# Reading a minibinder's interface with ribosome-recycling factor

The starting design was a 71-residue helical minibinder with no reliably predicted position on its target, ribosome-recycling factor from Francisella tularensis subsp. tularensis. All structures here were generated computationally, and their effects on binding were predicted, not measured.

Target sequence: MINDILKDAENRMKKSLEVLADDLAKIRTGRAHPDLLAHVTIDYYGVETPITQAANITVLDARTLGITPWEKGLSSKIEKAILTSDLGLNPTNLGDSLRVPMPALNEERRKELVKLVKSETEAGRVSIRNIRRDANGDIKELLKEKEITEDQAKKAEDDIQKITDKMIAQADALAAKKEQDLMAV

Starting binder: GPREEFNEAWESLESPELKLALLALAFELQKERHNNGGTASEEAIQAIYRQFPVSGSLKRVALNKAIEVNQ

Structure prediction before any mutation:
């Protein structure tokens, strides 16, 4: 009874954190990451070939990708594929490699994204606190029905609070990481 | 040369599965050589070969192409 309530609360709070992490991931920071090019393809021997398969894609710095094709003659094909991909990227062809800078994130846009991170994180914390409220309500119902003692109810509420504090700390850590990524751009 | 020999092998294959296997083999050999300073040990080459269900002649053609394009 009490252990089922605690486990349900913990599982629901973990799901709230997953939702928060997913929502924060949708906020693009302008940081260079090879996954940005995951859908870019070239024609190689008549086969539509992902450039992630045809080249080594590395992060040169926070806003710049480097692309080194496994076959030296592919740089121009990859350059053209990136230019026509509607990603808004403008690679520099260095012959045997490409340099792909990300557009700069201006100060106004960065401030907007920080506000969005804070808003999404607060929604996540509210969700976690609502789960705590539900779990405490369930414990109080068990006490009212005399299925548990007052000492057991207090212990359960303390345990629910400990789980809640742990989950809030994790939500804050997700937010701090995302804000740090936004400031590094 | 090796590129022309690869092209001839490619054009001679009728099976789309064999064509895709040949391309994947060529890229794996090129990648291995790139990651090892333009060379690959015989052990690494044989390990890659075991992943691809193609004839020994196609394996040779893919390796020779990988050597040429990494130069």
């Amino acid at each position: 009874m009490i252990n089922d309530i605690l486990k349900d609360a913990e599982n629901r709070m973990k799901k709230s954190l997953e939702v928060l992490a997913d929502d924060l991931a949708k906020i693009r920071t302008g940081r260079a990451h090879p996954d940005l090019l995951a859908h870019v393809t070239i024609d190689y021997y008549g086969v539509e070939t992902p450039i992630t398969q045809a080249a080594n894609i590395t992060v040169l710095d926070a806003r710049t990708l480097g692309i080194t094709p496994w076959e030296k003659g592919l740089s121009s094909k990859i350059e053209k594929a990136i230019l026509t991909s509607d990603l808004g990227l403008n690679p520099t062809n260095l012959g045997d490699s490409l340099r792909v800078p990300m557009p700069a994130l201006n100060e106004e846009r960065r401030k907007e994204l920080v506000k969005l991170v804070k808003s999404e994180t607060e929604a996540g914390r509210v969700s976690i606190r609502n789960i705590r409220r539900d779990a405490n309500g369930d414990i109080k119902e068990l006490l009212k029905e005399k299925e548990i003692t007052e000492d057991q109810a207090k212990k359960a509420e303390d345990d629910i609070q400990k789980i809640t504090d742990k989950m809030i700390a994790q939500a804050d850590a997700l937010a701090a990481k995302k804000e740090q990524d936004l400031m590094a751009v | 040369g090796p590129r022309e020999e690869f092209n001839e092998a490619w054009e001679s294959l009728e099976s789309p599965e064999l064509k895709l296997a040949l391309l994947a083999l060529a890229f794996e050999l090129q990648k291995e050589r790139h990651n090892n300073g333009g060379t690959a040990s015989e052990e690494a080459i044989q390990a890659i070969y075991r992943q691809f269900p193609v004839s020994g002649s196609l394996k040779r053609v893919a390796l020779n192409k990988a050597i040429e394009v990494n130069q």

Each candidate was made from the best design so far, called the parent. Mutations always refer to the binder.

## Candidate 1

Asn7Arg added a positive charge to helix 1, and Arg33Leu removed one from helix 2. Neither original residue had identifiable contacts. Judged against the parent, the candidate's predicted hold on the target was looser. Its placement was also uncertain, leaving the loss unexplained.

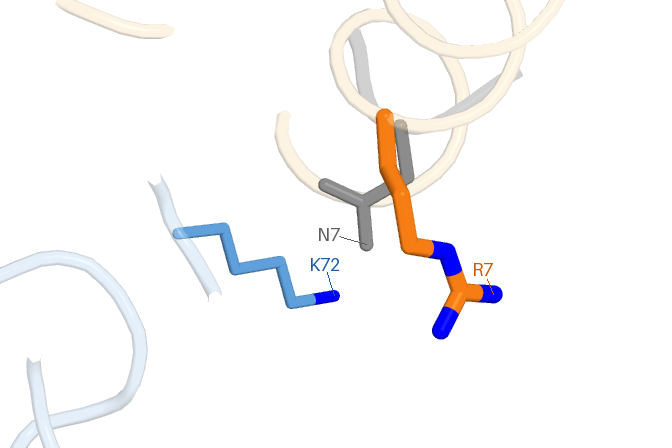
Asn7Arg near target Lys72, with the old binder overlaid on the new pose, the old side chain gray, the new one orange and target residues blue. Throughout, dashed lines are the polar contacts of just the one model drawn; the text counts only contacts that most of the models share.

## Candidate 2

Asn7Arg was paired with Lys65Leu, which put a hydrophobic side chain in helix 4 of the still unplaced binder. The pair left the modelled hold looser than the parent's. No dependable interface emerged to show why.

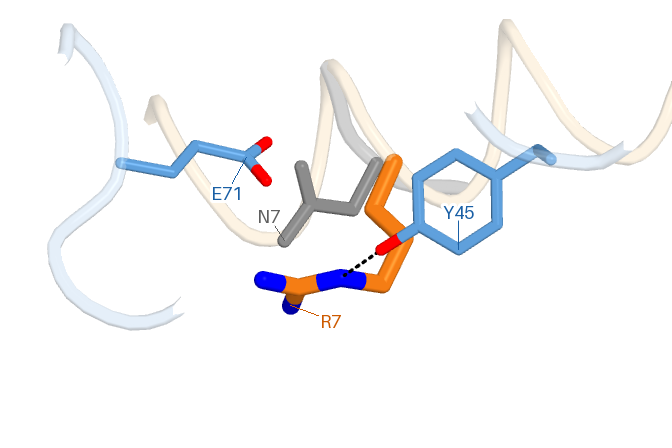
Asn7Arg near target Tyr45 and Glu71, with the old binder overlaid on the new pose.

## Candidate 3

Leu23Val shortened a hydrophobic side chain in helix 2 whose partners were unknown. Predicted affinity stood below the parent's, and the binder's position remained unresolved.

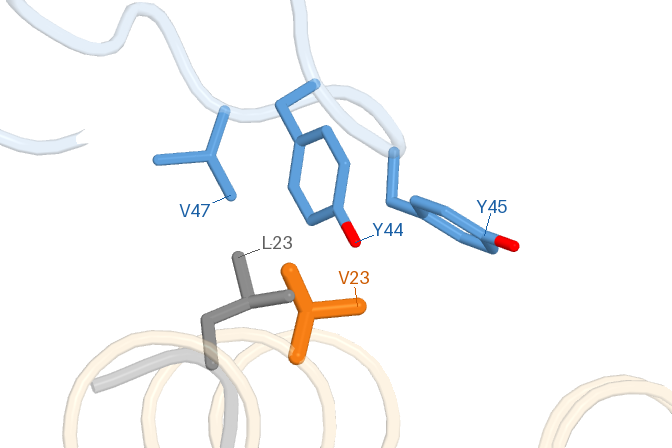
Leu23Val beside target Tyr44, Tyr45 and Val47.

## Candidate 4

Asn7Arg and Lys65Leu were joined by Leu20Arg in helix 2, all at positions without established contacts. The trio was predicted to reduce affinity relative to the parent. Again no placement could be trusted, and the starting design stayed the parent.

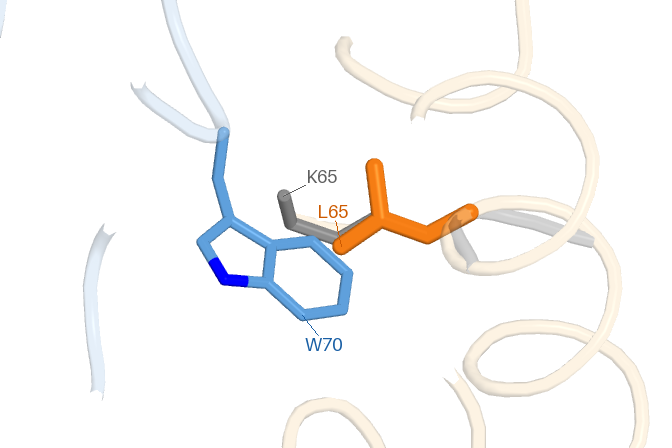
Lys65Leu near target Trp70, with the old binder overlaid on the new pose.

## Candidate 5

Asn7Arg, Leu20Arg and Leu23Val together replaced three residues with no known partners. The predicted hold was firmer than the parent's, and all three were carried forward.

The binder now had a well-defined position. Its Arg7 lay against target Tyr45, Arg20 against target Val47, and Val23 against target Tyr44 and Val47. Arginine's long hydrocarbon stem can cover nonpolar surface, which may have suited this patch. Since each mutation had appeared in a losing candidate, the benefit seemed to depend on the combination.

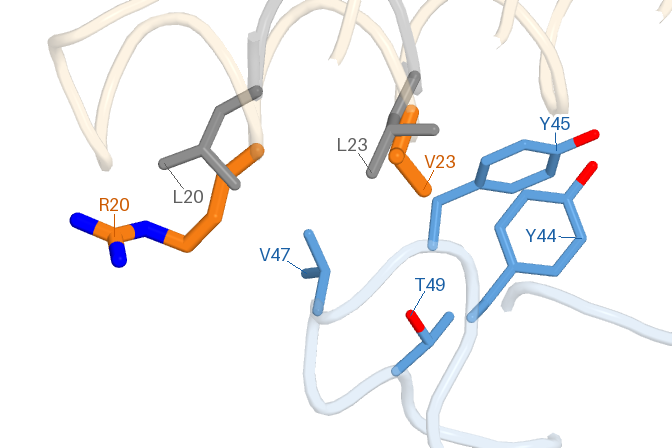
Leu23Val and Leu20Arg with target Tyr44, Tyr45, Val47 and Thr49.

## Candidate 6

Phe6Ile, Trp10Tyr and Phe27Tyr altered three aromatic residues. In helix 1, Phe6 had touched target Tyr45, while Trp10 had covered target Tyr45, Gly46 and Val47 and hydrogen-bonded to that tyrosine's backbone. In helix 2, Phe27 had nestled among target Tyr44, Thr49, Gln53, Ala54, Trp70 and Leu74.

The mutations left the computed hold far looser than the parent's, and the binder lost its defined position. Burying a new hydroxyl at position 27 may have been costly, but no single mutation could be blamed.

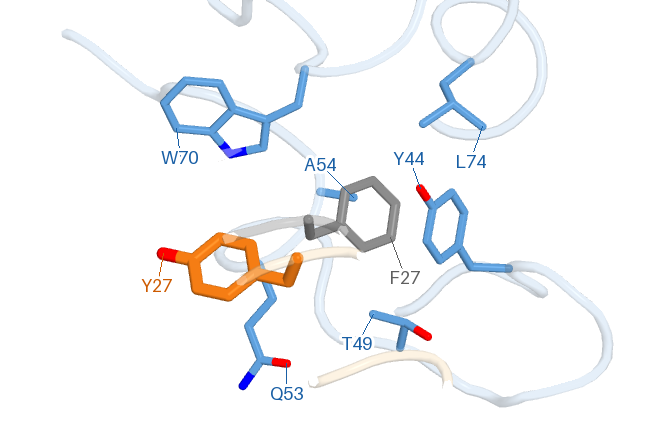
Phe27Tyr among target Tyr44, Thr49, Gln53, Ala54, Trp70 and Leu74.

## Candidate 7

Trp10Val alone removed the large ring that had spanned target Tyr45 to Val47 and bonded to the backbone there. Predicted affinity stood far above the parent's, and the mutation was kept.

Val10 only grazed target Tyr45 and Val47, while binder Arg3 gained a salt bridge to target Glu71. Perhaps the bulky tryptophan had kept the rest of the binder from settling. A residue with many contacts can still be worth replacing.

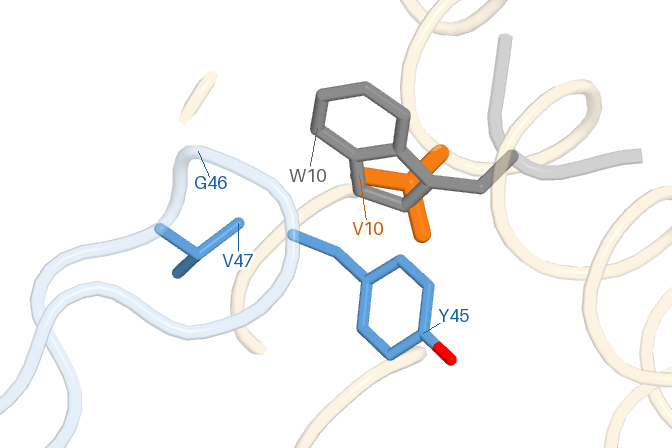
Trp10Val beside target Tyr45, Gly46 and Val47.

## Candidate 8

Arg20Trp enlarged a residue that now only brushed target Val47, and Phe27Leu shrank the one reaching across the target's Tyr44 and Trp70 patch. The pair was predicted to roughly preserve affinity, so the parent stayed.

Trp20 rested on target Val47, and binder Gln30 gained a hydrogen bond to target Tyr44. Leu27 retained target Tyr44, Gln53 and Ala54 but lost Thr49, Trp70 and Leu74. Gains and losses may have cancelled.

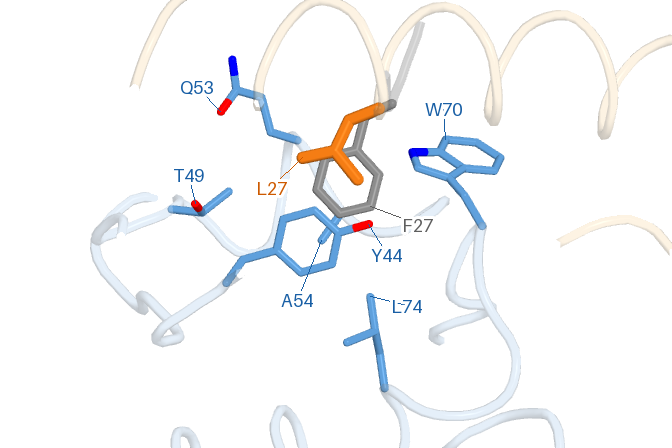
Phe27Leu among target Tyr44, Thr49, Gln53, Ala54, Trp70 and Leu74.

## Candidate 9

Arg7Ile, Gln30Tyr and Val69His changed helices 1, 2 and 4. Arg7 had leaned on target Tyr45, Gln30 had skimmed target Tyr44, Trp70 and Glu71, and Val69 had touched that glutamate. Against the parent, the expected hold was looser.

Ile7 still met target Tyr45 and Tyr30 covered target Trp70 and Glu71, but His69 found no stable partner. Binder Lys65 lost both target tyrosines, and binder Arg3 traded its salt bridge for a hydrogen bond to target Tyr45. These losses apparently outweighed added packing around target Val47.

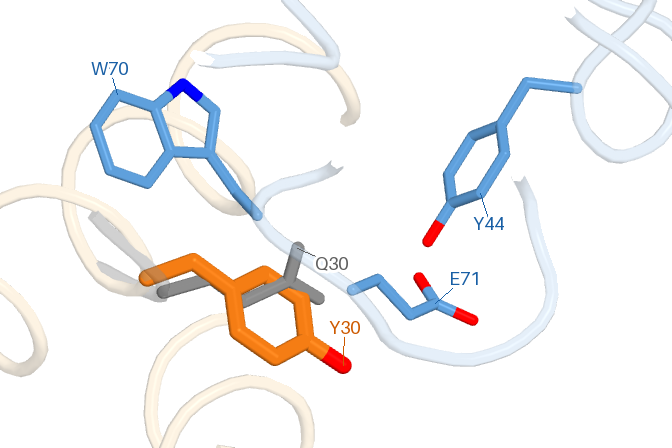
Gln30Tyr with target Tyr44, Trp70 and Glu71.

## Candidate 10

Lys31Phe and Lys65Phe exchanged charges for rings. Lys31, in helix 2, had lain along target Trp70. Lys65 had hydrogen-bonded to target Tyr44, touched Tyr45 and formed a salt bridge with Glu71. The pair left the predicted hold far looser than the parent's.

Phe31 still touched target Trp70 and Phe65 met both target tyrosines, but the polar bonds from position 65 vanished. Their loss was a plausible cause, although Lys31Phe may have contributed.

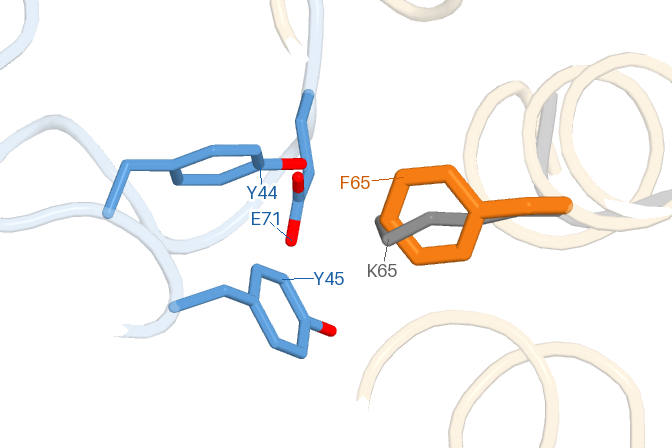
Lys65Phe with target Tyr44, Tyr45 and Glu71.

## Candidate 11

Gln30Lys and Lys65Gln moved a positive charge from helix 4 to helix 2. Gln30 had made only glancing contacts, whereas Lys65 had engaged target Tyr44, Tyr45 and Glu71. Computed affinity stood above the parent's, and both mutations were carried forward.

Lys30 hydrogen-bonded to target Tyr44, lay against Trp70 and formed a salt bridge with Glu71, which binder Arg3 released. Gln65 hydrogen-bonded to both target tyrosines, and binder Asn70 to the backbone of target Trp70 and Lys72. The swap probably helped by extending the polar network while keeping the glutamate paired.

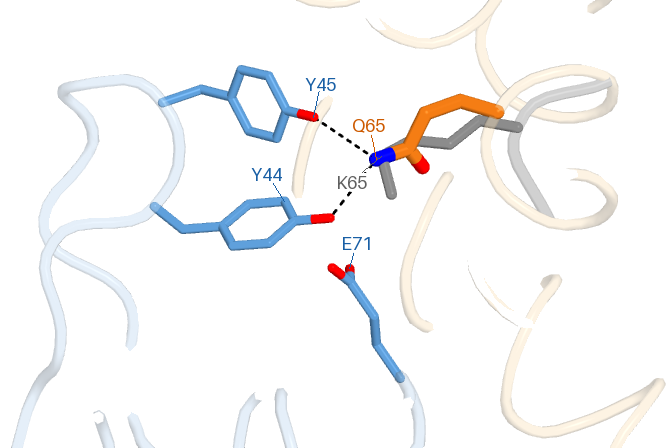
Lys65Gln with target Tyr44, Tyr45 and Glu71.

## Candidate 12

Lys30Met removed the amine bonded to target Tyr44 and Glu71, while Thr39Ser changed a loop residue with no lasting target contact. The pair was predicted to leave affinity about level with the parent's and was not adopted.

Met30 kept only target Trp70, and Ser39 remained unengaged. Binder Asn70 lost its backbone bonds, but binder Arg3 regained its salt bridge to target Glu71, possibly compensating.

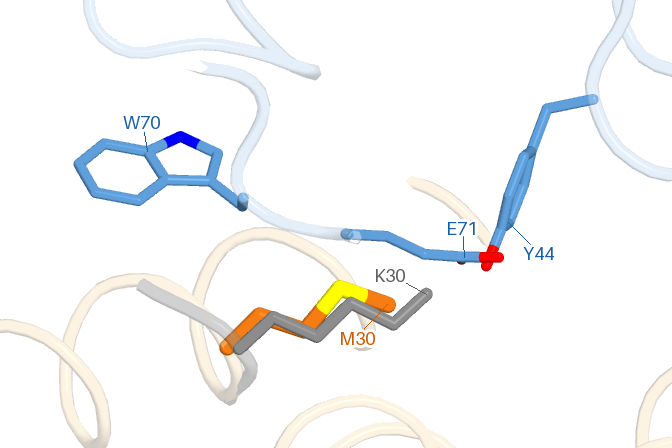
Lys30Met with target Tyr44, Trp70 and Glu71.

## Candidate 13

Phe6Arg and Ala24Gln accompanied Lys30Met. Phe6 had rested on target Tyr44 and Tyr45, Ala24 in helix 2 had grazed target Gln53, and Lys30 had linked target Tyr44, Trp70 and Glu71. The modelled hold was far looser than the parent's.

Arg6 scarcely reached target Tyr45, Gln24 pressed on target Gln53, and Met30 retained target Trp70. Because candidate 12 had tolerated methionine, the likelier causes were loss of the ring at position 6, crowding at 24, or both.

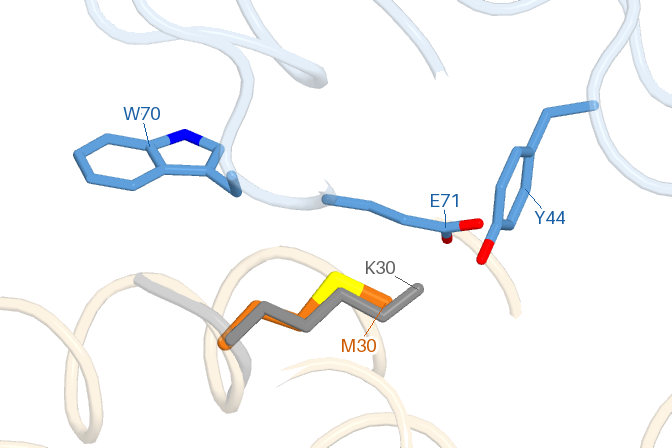
Lys30Met beside target Tyr44, Trp70 and Glu71.

## Candidate 14

Lys30Val put a short, branched residue in place of the lysine linking target Tyr44, Trp70 and Glu71. It left the predicted hold looser than the parent's.

Val30 touched only target Trp70, while in the binder Asn70 lost its bonds and Arg3 recovered its salt bridge. Methionine had given the same pattern, so contacts alone did not explain the difference. Valine's shorter reach or poorer fit to a helix might.

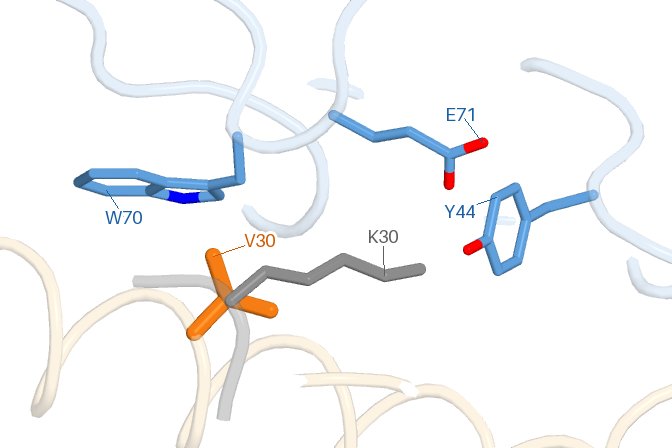
Lys30Val with target Tyr44, Trp70 and Glu71.

## Candidate 15

His34Ser in helix 2, Val69Asn in helix 4 and Gln71Asp at the binder's end replaced residues that had touched target Trp70, Glu71 and, faintly, Lys72, respectively. Expected affinity stood below the parent's.

Each replacement kept its partner, and Asp71 added a salt bridge to target Lys72. However, binder Lys30 and Asn70 lost their hydrogen bonds, which may have cost more than the new charge pair supplied.

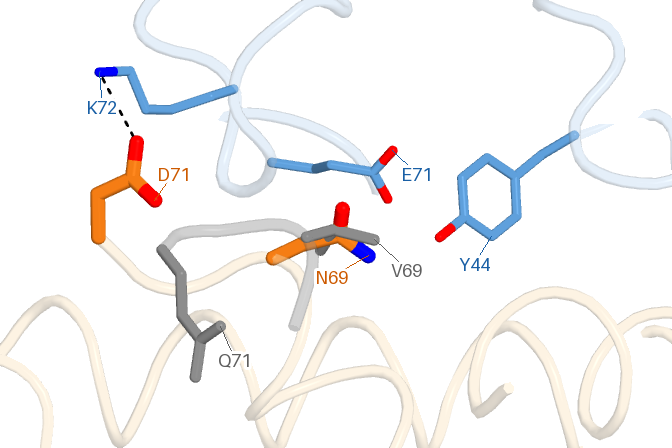
Val69Asn and Gln71Asp with target Tyr44, Glu71 and Lys72.

## The final design

Candidate 11 was the best overall, with predicted binding far stronger than the starting design's. It carried Asn7Arg, Trp10Val, Leu20Arg, Leu23Val, Gln30Lys and Lys65Gln.

Final binder: GPREEFREAVESLESPELKRALVALAFELKKERHNNGGTASEEAIQAIYRQFPVSGSLKRVALNQAIEVNQ

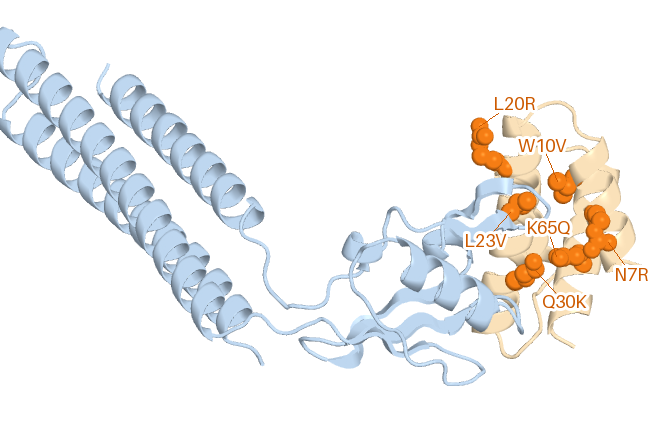
The final complex, with the target pale blue, the binder pale orange and side chains that differ from the start as orange spheres.

## What this target wants

The predictions favored nonpolar packing around target Tyr44, Tyr45, Val47 and Trp70. Binder Phe6 and Phe27 supplied rings, Val10 and Val23 compact side chains, and Arg7, Arg20, Lys31 and His34 further cover. Leucine at 27 was tolerated alongside tryptophan at 20.

They also favored polar partners for the target's tyrosines, Glu71 and nearby backbone. On the binder, this meant a hydrogen-bonding residue at 65, Asn70 next to Val69, and a long, flexible side chain at 30, where lysine and methionine fared similarly.

The clearest things to avoid were tryptophan at binder position 10 and valine at 30. Combined mutations also argued, less directly, against replacing Phe6, adding a hydroxyl at 27, or trading the polar bonds at 65 for hydrophobic bulk.